The target was a TlpA family protein disulfide reductase from Deinococcus, or possibly one domain of it, with this sequence: MRLLCIWLCISLVSAGGQASAGATLPALEVSTAAAQPLRMPAPSDSKPLVVNFWASWCAPCRAELPLLLAAQRAGRVRVLAVNIGETPATAGAFLKREGLTVLNVAFARAADVGGWIIPGLPTTVRVGTGWRDTGRRYGPLHPGDPLLLPVPK

The starting binder was a 77-residue minibinder: GREEVRRLIARIRALADRAAEEFGDERYDAFKRHLVWQIRRKGLSPEEVRRILDRFERLVREGASFDEINAEIQRLL

Folding the sequences together gives this model.
Amino acid sequence: MRLLCIWLCISLVSAGGQASAGATLPALEVSTAAAQPLRMPAPSDSKPLVVNFWASWCAPCRAELPLLLAAQRAGRVRVLAVNIGETPATAGAFLKREGLTVLNVAFARAADVGGWIIPGLPTTVRVGTGWRDTGRRYGPLHPGDPLLLPVPK
Amino acid sequence: GREEVRRLIARIRALADRAAEEFGDERYDAFKRHLVWQIRRKGLSPEEVRRILDRFERLVREGASFDEINAEIQRLL
Repeated sequence: MRLLCIWLCISLVSAGGQASAGATLPALEVSTAAAQPLRMPAPSDSKPLVVNFWASWCAPCRAELPLLLAAQRAGRVRVLAVNIGETPATAGAFLKREGLTVLNVAFARAADVGGWIIPGLPTTVRVGTGWRDTGRRYGPLHPGDPLLLPVPK
Repeated sequence: GREEVRRLIARIRALADRAAEEFGDERYDAFKRHLVWQIRRKGLSPEEVRRILDRFERLVREGASFDEINAEIQRLL
């Protein structure tokens, strides 16, 4: 009987806290197309921030941007598509050609976001309460990807 | 095997850094990181990586654009 209570406490800790807890991310040093510092509302587990890192020369990045726009429009997450190493003119011309101009975008050099650990493009990070990393994808997103949804309870 | 690929990757990184400086093009920094990640993820042989390095080196020497370099290297992956 005493072993059952210990097992239940261990199971609750294992099931709840550690699976959803991630490292606190460093400040995201990004700018608008007008070269102004960008400030994001505080993310939460019920309305997380999905940060995607992309470039117009990256074929799998191009292929997945419509999934990010759809997630932005559904309104269950906030999306920020961070262009890496391109000018606003280059990225903007691409977004216009692809019908993606309403996608929420920001701009950075790869060196300025290194603390987010971006080994290649695309990389997508879901950010929840306390600016915690709640999940990430290295490489392409999938249709129905759980990163594009609120943090599971 | 893996030592040879590592040495070839170091040469690819150095070439990308020279291209970034020579052409004043910041895209080469993210491009080299992505290229190295693809080489490793696909498990390319030393021969395949040497082919990429030789092509990249030739295109940089010829003054090819970033878009031409990206398209050609992508074809070799």

The site lay mostly on target loops, which supplied W57, G85, E86, R109 and the stretch from I118 to L121, with I84, A110 and Y138 alongside. The binder faced it with helix 2, running past positions 26 to 37, and with F66 and N70 of helix 4. Every structure and every statement about binding here comes from computation, not from measurement. Each variant was compared with its parent, the best design up to that point.

## A30L

The first mutation, A30L, enlarged a residue on binder helix 2 that only grazed the target's W57 and I84. The variant was less likely to bind, by the model, and could not be placed on the target with confidence. Leucine is branched and much bulkier than alanine, so its shape may have suited this space poorly, but there were no reliable contacts to confirm that. The parent kept A30.

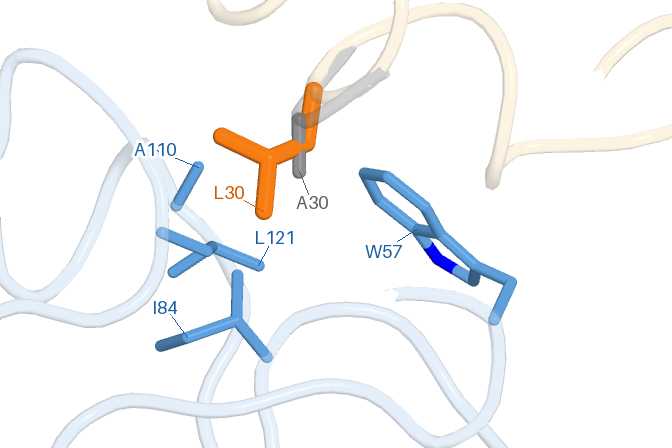
A30L beside target W57, I84, A110 and L121, with the old side chain in gray, the new one in orange and target residues in blue. Dashes in these pictures mark polar contacts in a single prediction; the text follows the consensus of the predictions, so the two can differ.

## R75A

R75, near the end of binder helix 4, had no consistent contact with the target. With R75A, predicted affinity rose. The alanine made no lasting contact either, so the interface did not explain the gain. An indirect effect on the helix or on the binder's overall charge was possible. This variant became the parent.

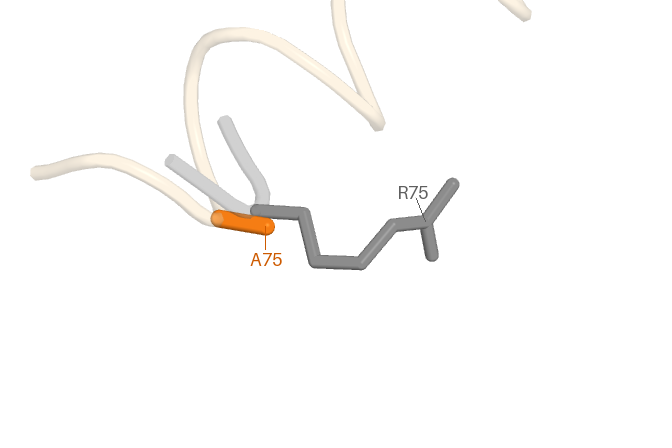
R75A, with no target residue close enough to be drawn.

## W37V

W37V put a small branched side chain in place of a helix 2 tryptophan that lay against target P119, G120 and Y138. The variant was expected to be a much weaker binder, and its position on the target became uncertain. Proline rings and the exposed backbone at glycine make good partners for a flat aromatic ring, and valine probably could not cover that surface. W37 stayed.

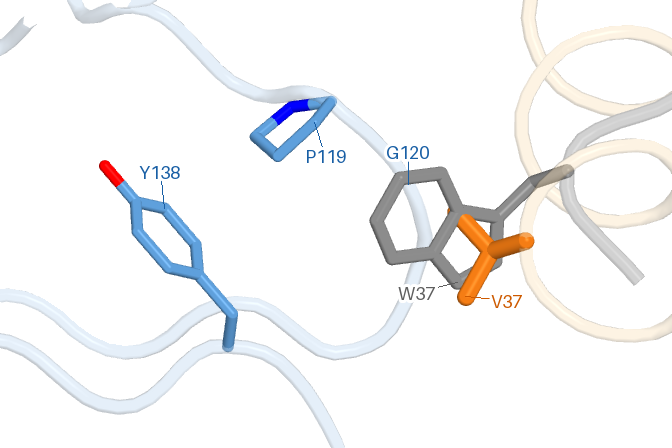
W37V with target P119, G120 and Y138.

## E26K

In the parent, E26 on helix 2 formed a salt bridge with the target's R109. Reversing its charge with E26K was predicted to be very harmful. No dependable model of the complex emerged. The likely reason was that an attraction had become a repulsion, with lysine facing a positive arginine, and the mutation was dropped.

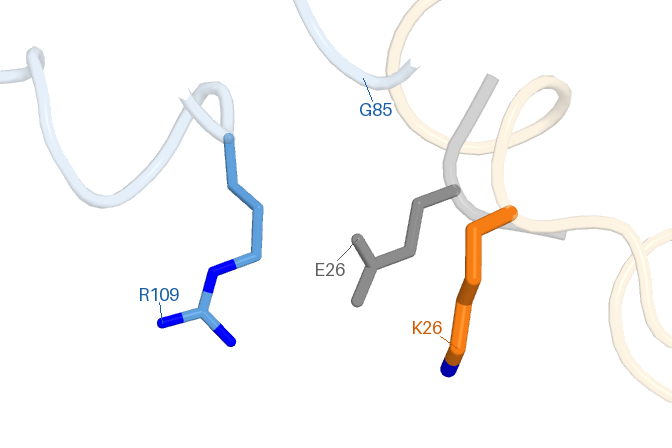
E26K near target G85 and R109.

## D54R

D54R also turned a negative charge positive, this time on binder helix 3, where the aspartate had no regular partner on the target. Predicted affinity stayed about the same. The arginine found no partner either, and although binder R27 lost its packing against target W57, this carried no evident cost. Charge seemed to matter little this far from the site. The parent was unchanged.

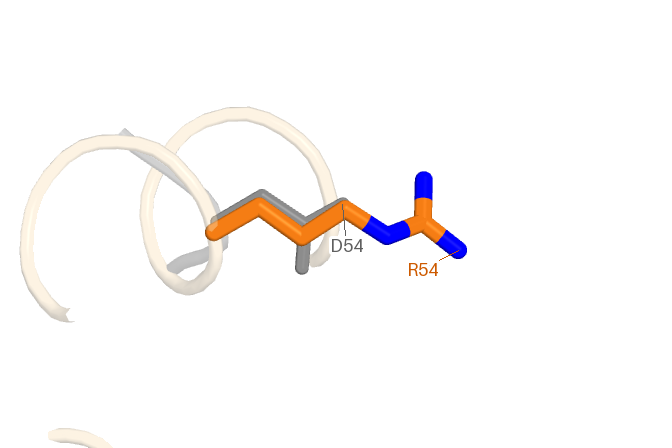
D54R, which has no target residue near enough to show.

## R33I

R33 on helix 2 rested against target A110, and R33I exchanged it for a shorter, nonpolar residue. The result was more likely to bind, by the model. I33 lightly brushed target A110, I118, P119 and G120. These residues offer no opposite charge to an arginine, so a compact hydrophobic side chain may have suited them better even without tight packing. R33I joined R75A in the new parent.

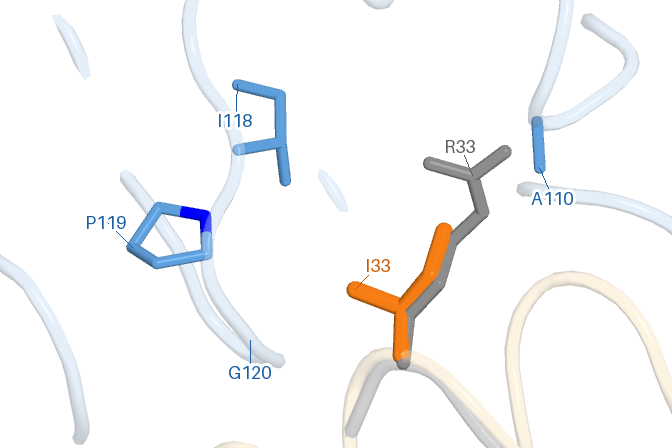
R33I with target A110, I118, P119 and G120.

## H34W

H34, in the middle of the binding face of helix 2, packed against target W57 and L121 and hydrogen-bonded to the L121 backbone. Predicted affinity fell steeply with H34W, and the model no longer settled on a binding arrangement. Tryptophan can also donate a hydrogen bond, but its larger ring system probably could not fit here with the donor in the same place. The histidine was retained.

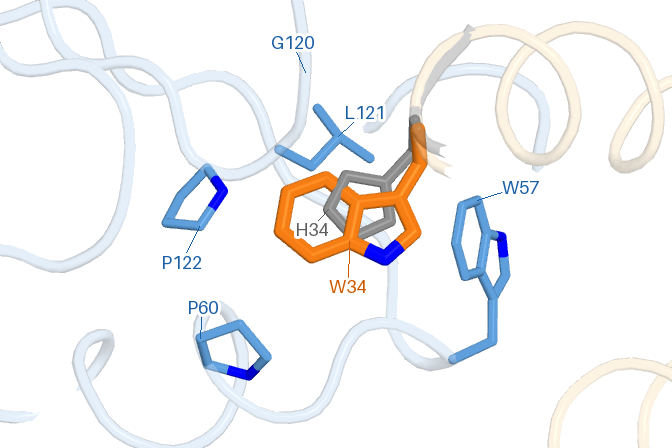
H34W, laid onto the earlier design's pose, with target W57, P60, G120, L121 and P122.

## F66I

F66I replaced a ring on binder helix 4 that packed against target W57. The model made this variant far less likely to bind and gave it no trustworthy placement. Isoleucine is hydrophobic too, but it lacks the reach and flat face of phenylalanine, which suggested that the contact depended on shape. The parent kept F66.

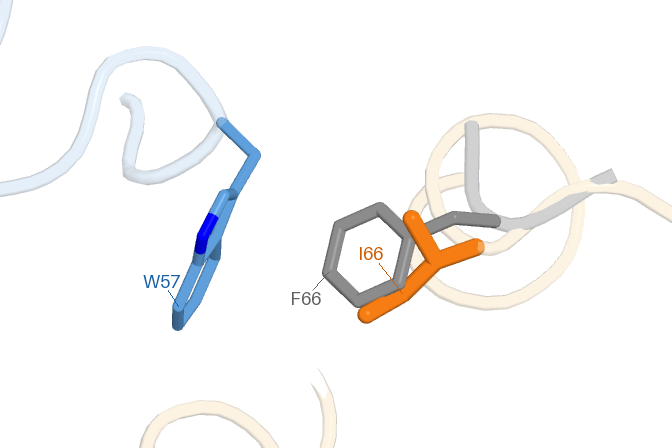
F66I, laid onto the earlier design's pose, beside target W57.

## F66Q

F66Q offered a flexible, polar side chain in place of the same ring against target W57. A much weaker binder was expected, again without a well-defined complex. An amide is costly to bury without hydrogen-bond partners and was presumably a poor substitute for the nonpolar ring. This mutation was also discarded.

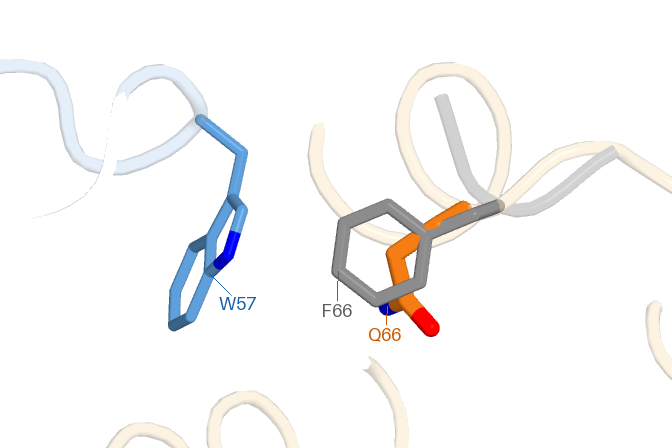
F66Q beside target W57, with the variant laid onto the earlier design's pose.

## A30F

In the current parent, A30 on helix 2 packed against target I84. The mutation A30F was predicted to be helpful. F30 kept that contact and also reached target A110, I118, G120 and L121, apparently filling a hydrophobic hollow that alanine had left open.

Size and hydrophobicity alone could not account for this, since leucine had been unfavorable at the same position. The flat ring may have fitted where a branched chain did not. However, leucine had been tested before R75A and R33I were present, and position 33 lies one helical turn away, so the comparison was imperfect. A30F was carried forward.

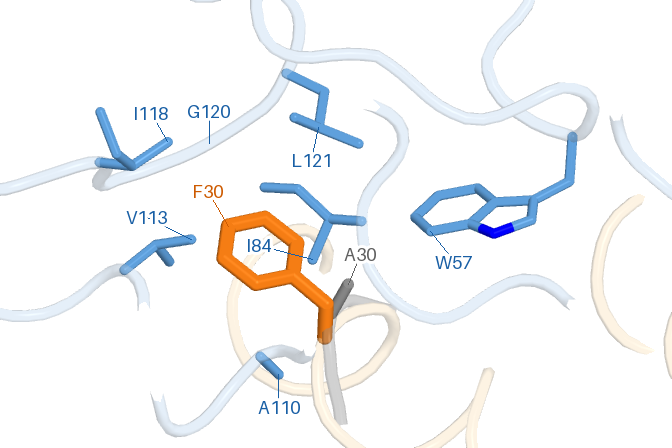
A30F among target W57, I84, A110, V113, I118, G120 and L121.

## I33M

I33 now made only light contact with target I118 and P119, and I33M gave it a longer, unbranched side chain. Predicted affinity fell. M33 skimmed the same residues, so the contacts did not explain the difference. One possibility was that methionine, flexible like the original arginine, added mobility without adding useful packing. I33 remained in the parent.

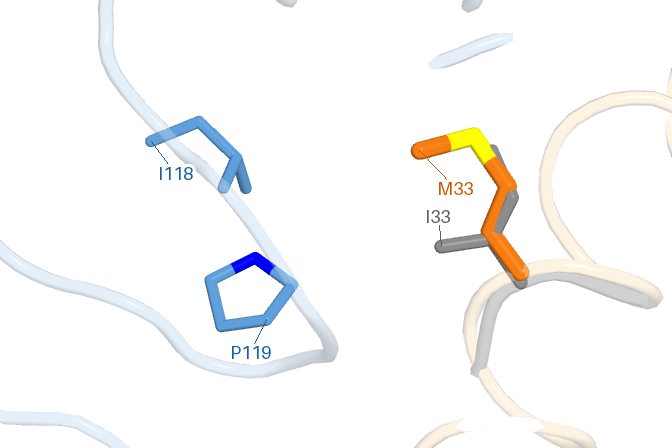
I33M next to target I118 and P119.

## W37L

W37L returned to the helix 2 tryptophan, which in this parent lay on target P119 and G120. The change was predicted to be severely harmful, and the binder's orientation was left unresolved. Leucine reaches farther than valine, yet neither could stand in for tryptophan. Both results pointed to a need for a broad surface over this loop, and W37 was kept.

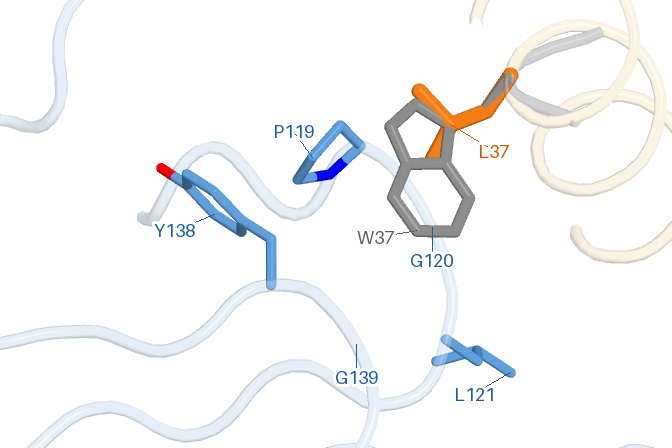
W37L, laid onto the earlier design's pose, with target P119, G120, L121, Y138 and G139.

## R27W

R27 on helix 2 packed against target W57 and E86. R27W left the design far less likely to bind, by the model, with no reliable arrangement on the target. Arginine can lay its slender chain along a ring while bringing positive charge near an acidic residue. A bulky, neutral tryptophan probably could not do both, and the variant was set aside.

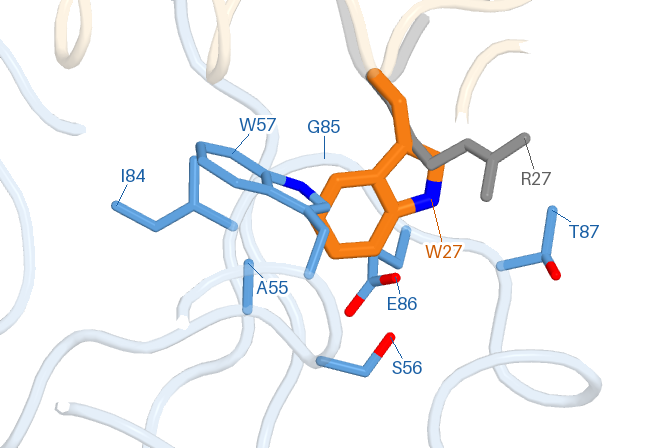
R27W, laid onto the earlier design's pose, with target A55, S56, W57, I84, G85, E86 and T87.

## R27Y

R27Y tried a smaller ring with a polar tip in place of the arginine that met target W57 and E86. Here too, predicted affinity fell sharply and the modelled complex was uncertain. Tyrosine shares tryptophan's rigidity and lack of charge, so either feature could have been responsible. The parent kept R27.

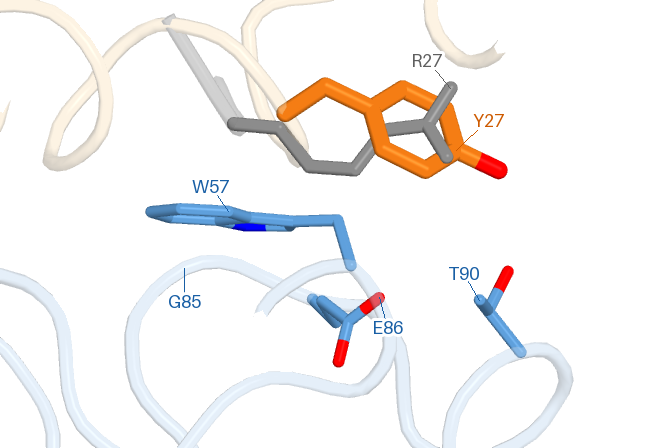
R27Y with target W57, G85, E86 and T90.

## H34I

H34I put a purely nonpolar residue where the histidine touched target W57 and L121 and bonded to the L121 backbone. This variant was expected to be a far weaker binder, and the model could not position it convincingly. An isoleucine side chain cannot make that hydrogen bond. Together with H34W, the result suggested that the position needed both a polar group and a compact fit, so H34 stayed.

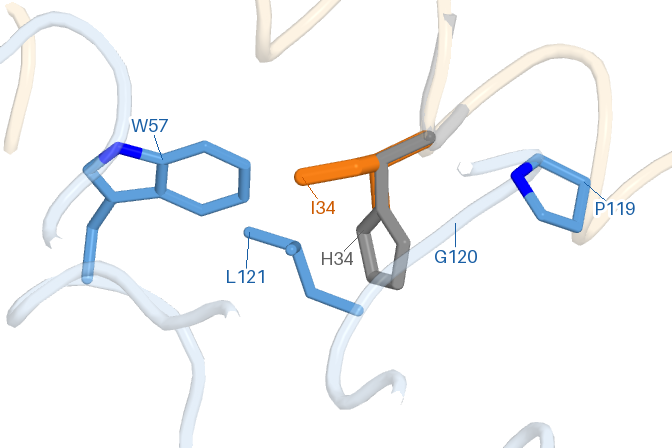
H34I, laid onto the earlier design's pose, with target W57, P119, G120 and L121.

## F66Y

F66Y added just a hydroxyl group to the helix 4 ring that packed against target W57. The mutation was predicted to be strongly harmful, and no credible binding geometry was found. Aromatic character was thus not sufficient. The hydroxyl may have been crowded or buried without a partner, and all the substitutions here were consistent with a close, nonpolar fit for phenylalanine. F66 was retained.

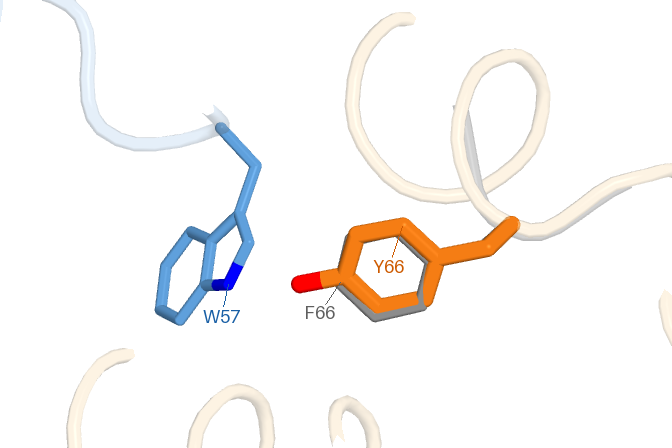
F66Y, laid onto the earlier design's pose, next to target W57.

## The final design

The best design combined R75A, R33I and A30F: GREEVRRLIARIRALADRAAEEFGDERYDFFKIHLVWQIRRKGLSPEEVRRILDRFERLVREGASFDEINAEIQALL

It was expected to be a much stronger binder than the starting design, and its interface was modelled with confidence.

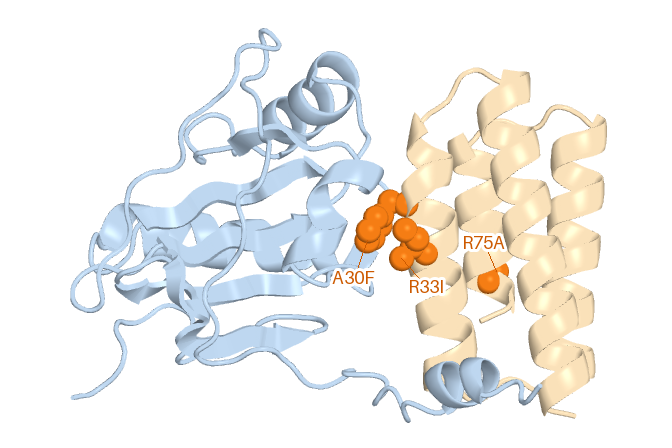
The whole final complex, with the target in pale blue, the binder in pale orange and side chains that differ from the start as orange spheres.

## What the predictions favored

Target W57 was the center of the modelled interface, surrounded by binder R27, F31, H34, F66 and N70. The predictions favored arginine at 27, beside target E86, histidine at 34 to meet the target L121 backbone, and phenylalanine at 66. F31 and N70, the latter hydrogen-bonded to the W57 backbone, were never mutated, so their importance was untested.

The neighboring nonpolar surface called for rings: binder F30 among target I84, A110, I118, G120 and L121, and binder W37 over target P119 and G120. At the edge, isoleucine was preferred at 33. Glutamate was favored over lysine at 26, near target R109, although that contact was not prominent in the final model. Alanine at 75 was favored for reasons the interface did not reveal.

The predictions argued against lysine at 26, bulky rings at 27, smaller aliphatic residues at 37 and every replacement tried at 34 and 66, with milder penalties for leucine at 30 and methionine at 33. Added hydrophobicity appeared to help only where the shape fitted and the existing polar interactions were preserved.